The target is the DUF3895 domain-containing protein from Staphylococcus aureus.

Target sequence: KPVSIEKNISYQFLSFVEQEFIFQFIQNVNSVSVRQLCEFMIKEVGSLDKRYLTGKPHIYVHVCSYLDFLVTQGKLSYIENLDYIDRIYYIESDIS

Starting nanobody (both chains numbered sequentially): EVQLVESGGGLVQAGGSLRLSCVASGISLRNKILAWYRQPPGNERDWVATIVGGATNYADSVKGRFTVSRDNAKNTLYLQMNSLEPEDTATYYCWDVINKIWGQGTLVTVSS

All structures and binding effects here are predicted by computation, and none is measured in a laboratory.

## Candidate 1: N31Y

Q: What consequence is N31Y predicted to have for binding?

A: Predicted binding becomes weaker, so the starting design remains the parent, the best design so far. In the binder's CDR1, N31 only grazes target Q24. With tyrosine there, the complex cannot be modelled reliably, and so faint an original contact does not explain why.

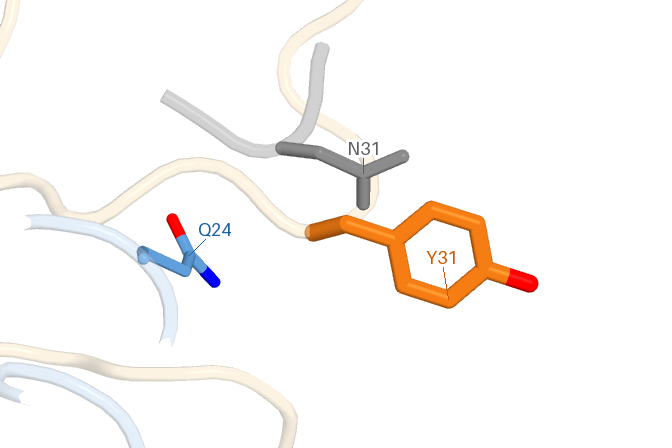
N31Y beside target Q24, with the old side chain gray, the new one orange and target residues blue. Throughout, dashed lines are the polar contacts of just the one model drawn; some don't hold up in repeat predictions, and the text doesn't count them.

## Candidate 2: V97H

Q: Only swaps that improve predicted binding are worth keeping. Does V97H qualify?

A: It doesn't; predicted binding goes down. In CDR3, V97 rests against target F21 and E44. Histidine leaves the binder's placement uncertain, perhaps because its polar ring is a poor partner for the greasy surface of target F21.

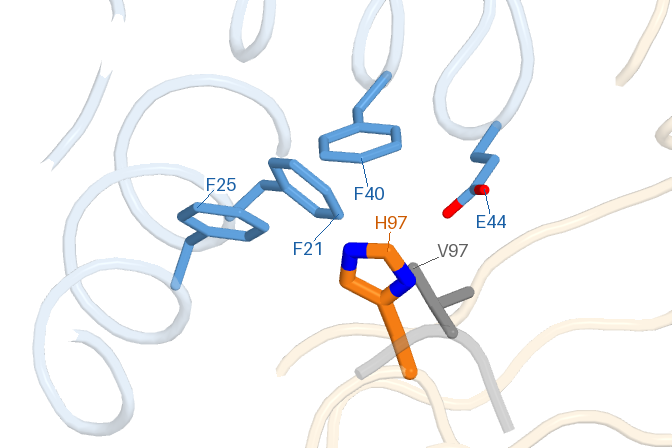
V97H with target F21, F25, F40 and E44.

## Candidate 3: N57A and V97I

Q: Is N57A together with V97I bad news for binding?

A: No, it is predicted to be good news, and this becomes the parent. In CDR2, position 57 trades a hydrogen bond to the backbone of target V45 for nonpolar contact with V17 and V45. Position 97 keeps target E44 and exchanges F21 for F40, while the binder's framework Y37 now also leans on E44. Better hydrophobic packing may be responsible, but neither swap can be credited alone.

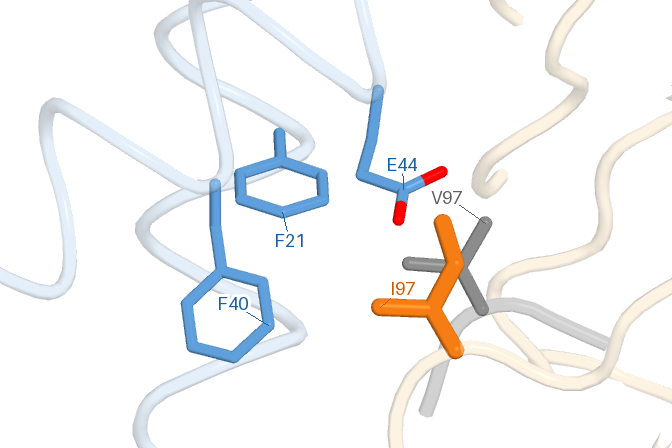
V97I with target F21, F40 and E44.

## Candidate 4: V52I

Q: Would V52I make the modelled binder worse or better at binding?

A: Worse, so the parent stays. Isoleucine in this CDR2 position meets the same target residues as valine: E20, F21 and Q24. Elsewhere, binder I33 loses target F25 and binder A57 loses target V17. The extra carbon may nudge the binder out of a snug fit.

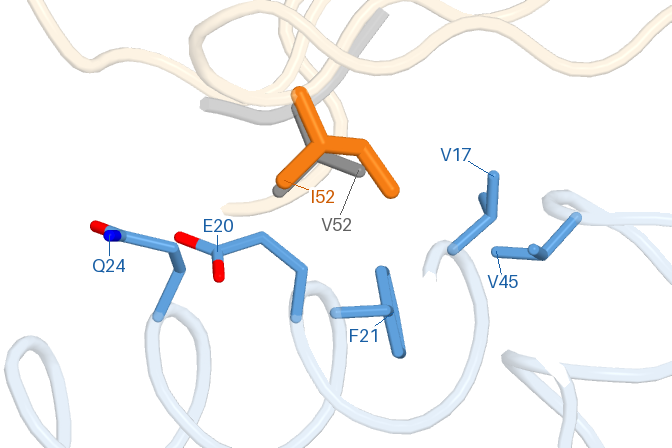
V52I with target V17, E20, F21, Q24 and V45.

## Candidate 5: T50P and T56F

Q: Is T50P with T56F predicted to strengthen or weaken binding?

A: It is predicted to weaken it greatly, and no dependable binding arrangement emerges. In the parent's CDR2, T50 hydrogen-bonds to the backbone of target E44 and lies against V45, while T56 just brushes target V17. Proline cannot donate that bond and may distort the strand, although the bulky phenylalanine could also contribute.

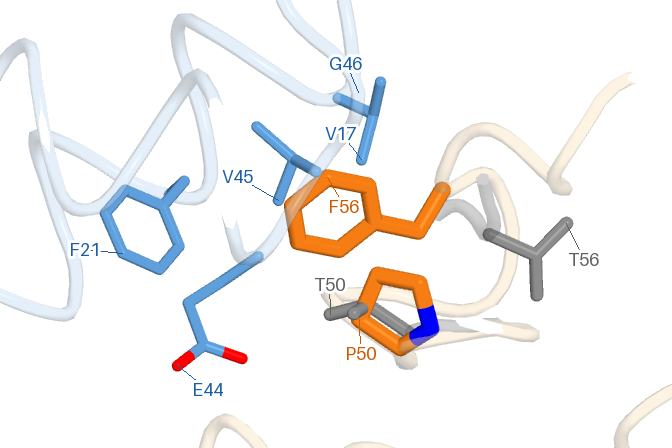
T50P and T56F laid onto the earlier design's pose, with target V17, F21, E44, V45 and G46.

## Candidate 6: V52L and A57G

Q: What do V52L and A57G together do to predicted binding?

A: It becomes much weaker, and the binder has no reliable placement. Leucine enlarges the side chain facing target E20, F21 and Q24, while glycine removes the methyl group touching target V17 and V45. Crowding at one spot or a gap at the other could be responsible.

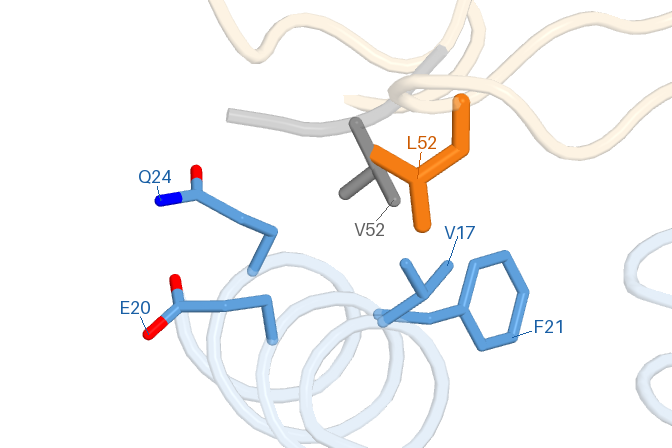
V52L with target V17, E20, F21 and Q24.

## Candidate 7: A57K

Q: If keeping a swap requires a predicted gain, does A57K qualify?

A: It doesn't; predicted binding drops sharply. The small binder A57 nestles against target V17 and V45, whereas the lysine variant yields no trustworthy complex. A long, charged side chain probably fits badly against these valines.

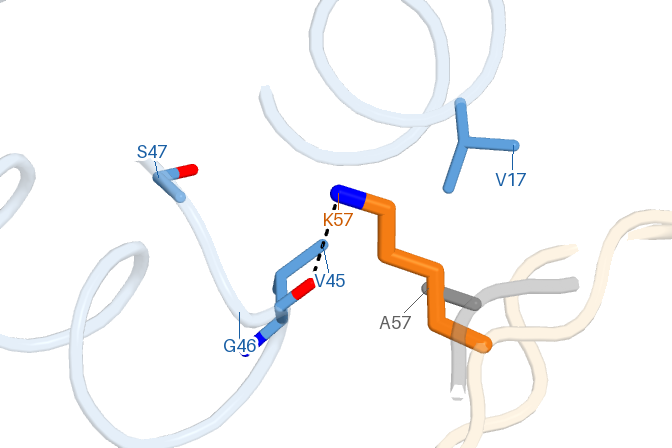
A57K with target V17, V45, G46 and S47.

## Candidate 8: A35I and T50P

Q: Is A35I with T50P bad news for binding?

A: Yes, the prediction is very bad news, with the binding arrangement left unresolved. A35 in CDR1 sits at the fringe of target E44, where isoleucine might crowd it. Proline again removes the hydroxyl that binder T50 offers the E44 backbone. Both pairs containing T50P fare badly, which casts suspicion on it without isolating it.

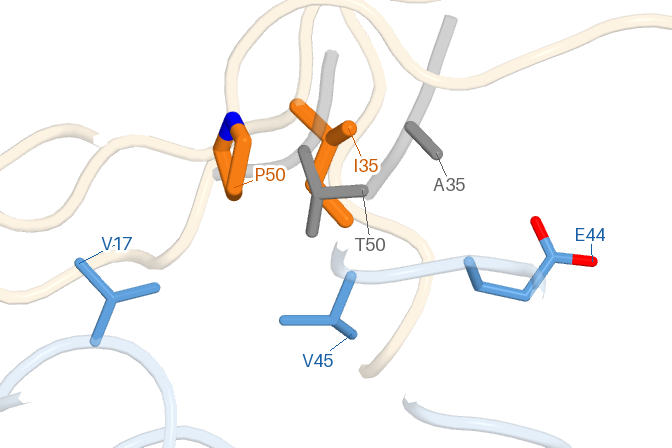
T50P and A35I with target V17, E44 and V45.

## Candidate 9: I98M

Q: Would I98M be expected to make binding worse or better?

A: Better, and the swap is carried into a new parent. Both side chains at this CDR3 position lie against target F25 and N28, and binder Y37 gives up its packing against target E44. The contacts do not explain the gain, though flexible methionine may settle more comfortably against the F25 ring.

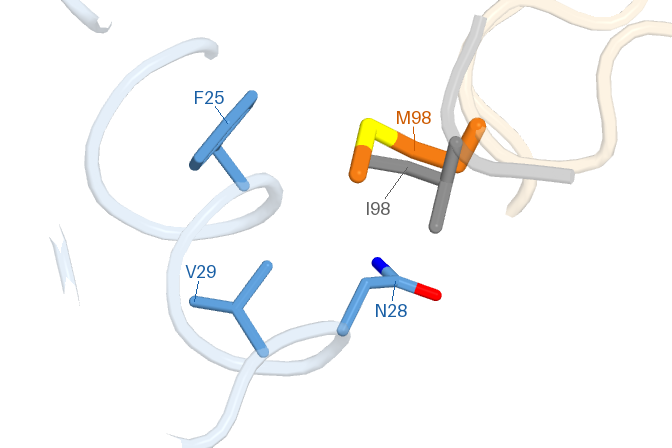
I98M with target F25, N28 and V29.

## Candidate 10: G53K and G54F

Q: Is G53K with G54F predicted to strengthen or weaken binding?

A: It is predicted to weaken it, and both swaps are dropped. In CDR2, G53 skims target E20; lysine makes fuller contact but forms no salt bridge. Position 54 has no lasting target contact as either glycine or phenylalanine. The loop may need the backbone freedom of one or both glycines.

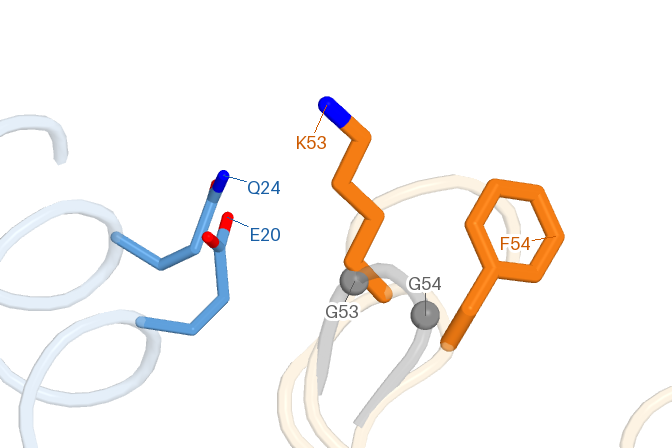
G53K and G54F with target E20 and Q24.

## Candidate 11: I33L

Q: What consequence does I33L have for predicted binding?

A: Essentially none, so the parent keeps I33. Both residues at this CDR1 position cover target F21, Q24 and F25. They share size and hydrophobicity, and this patch seems indifferent to where the side chain branches.

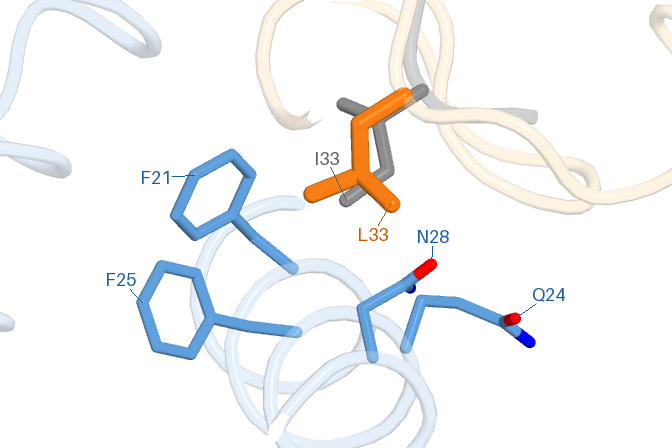
I33L with target F21, Q24, F25 and N28.

## Candidate 12: G53D

Q: Does G53D earn its place by improving predicted binding?

A: It doesn't; predicted binding falls steeply, and the complex becomes uncertain. Binder G53 lies just within reach of target E20, so aspartate would bring like charges together. Since the pair containing G53K also does worse, losing glycine may carry a cost beyond any repulsion.

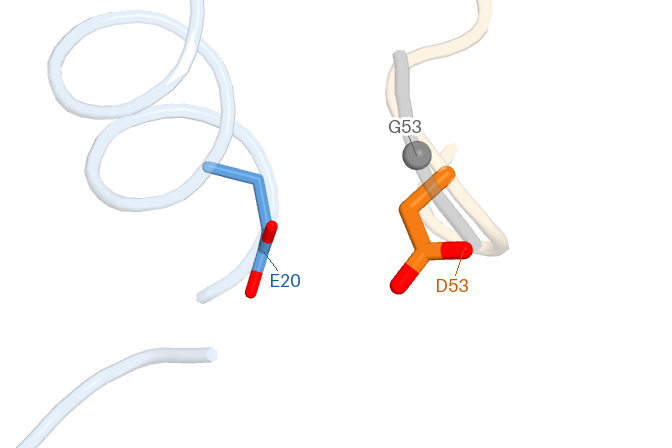
G53D beside target E20.

## Candidate 13: A55M

Q: Is A55M bad news for binding?

A: Yes, in the prediction it is, and alanine stays. In CDR2, A55 already touches target F16, V17 and E20, and methionine reaches nothing new. The contacts leave the loss unexplained, though there may be little room for a longer chain.

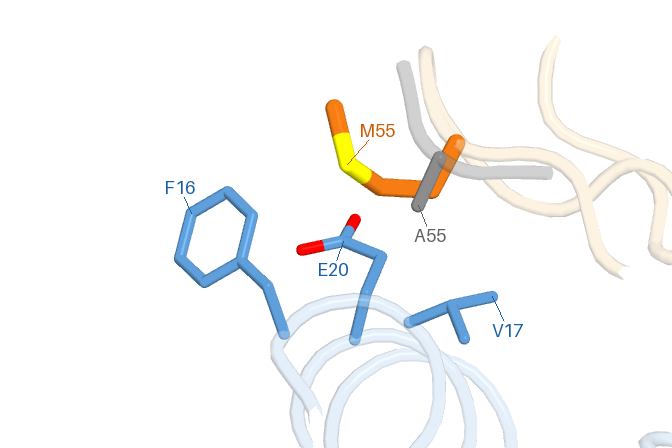
A55M with target F16, V17 and E20.

## Candidate 14: I97F

Q: Would I97F make modelled binding worse or better?

A: Better, and this becomes the parent. By this stage, binder I97 rests only against target E44. Phenylalanine keeps that contact and reaches target F21, F25 and F40. Its large nonpolar ring probably fills this aromatic cluster in a way that the smaller aliphatic residues and polar histidine cannot.

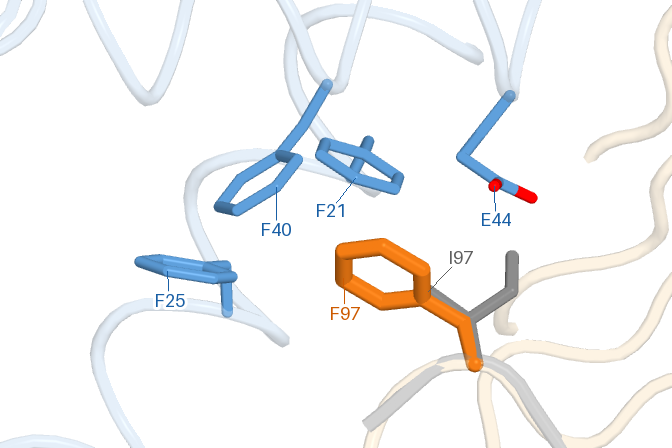
I97F with target F21, F25, F40 and E44.

## Candidate 15: T50H

Q: Is T50H predicted to strengthen or weaken binding?

A: It is predicted to weaken it severely, leaving no credible placement. Binder T50 both bonds to the backbone of target E44 and touches V45. Histidine can form hydrogen bonds too, but probably has the wrong size and geometry. This lone swap supports the idea that threonine's compact shape and hydroxyl matter here.

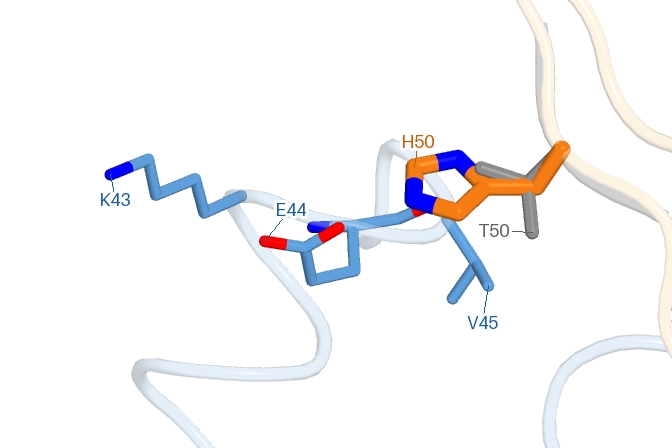
T50H laid onto the earlier design's pose, with target K43, E44 and V45.

## Candidate 16: F97R

Q: What consequence is F97R expected to have for binding?

A: Predicted binding becomes weaker, so F97 stays. Arginine keeps target F25 and F40 and forms a salt bridge with E44, but loses F21. Binder W47 gains contact with target K43, while binder Y37 and W95 both lose their hydrogen bonds to E44. The salt bridge appears to displace existing bonds without repaying their loss or that of the aromatic fit.

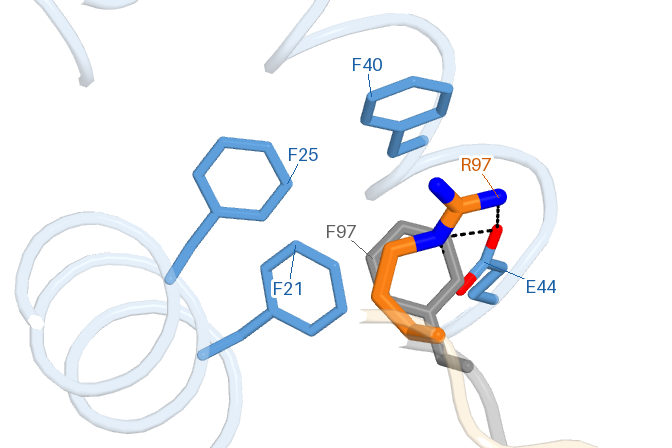
F97R with target F21, F25, F40 and E44.

## What the target wants

The best design overall is candidate 14, which carries N57A, V97F and I98M relative to the start. It is predicted to bind far better than the starting nanobody, with moderate confidence in the modelled interface.

Final sequence: EVQLVESGGGLVQAGGSLRLSCVASGISLRNKILAWYRQPPGNERDWVATIVGGATAYADSVKGRFTVSRDNAKNTLYLQMNSLEPEDTATYYCWDFMNKIWGQGTLVTVSS

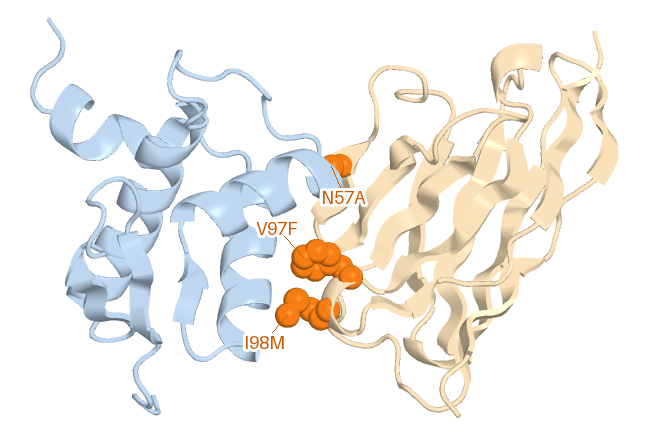
The whole final complex, with the target pale blue, the binder pale orange and side chains that differ from the start as orange spheres.

The predictions favor nonpolar coverage of the target's helical F21, F25 and F40. On the binder, that means phenylalanine at 97, methionine at 98 against target F25 and N28, and isoleucine or leucine at 33.

Around target E44, the favored designs keep a network of neutral hydrogen-bond donors. Binder Y37 and W95 bond to E44, and binder W47 and T50 bond to its backbone, with W47 also covering target V45 and G46. Of these binder positions only 50 is varied, so the others' importance is inferred from contacts.

Across the rest of CDR2, the predictions favor small residues: valine at 52 against target E20, F21 and Q24, alanines at 55 and 57 beside target V17, and glycine at 53, with G54 left in place. They argue against extra bulk in this loop, replacing T50, charge at 53 or 57, tyrosine at 31, and histidine or arginine at 97.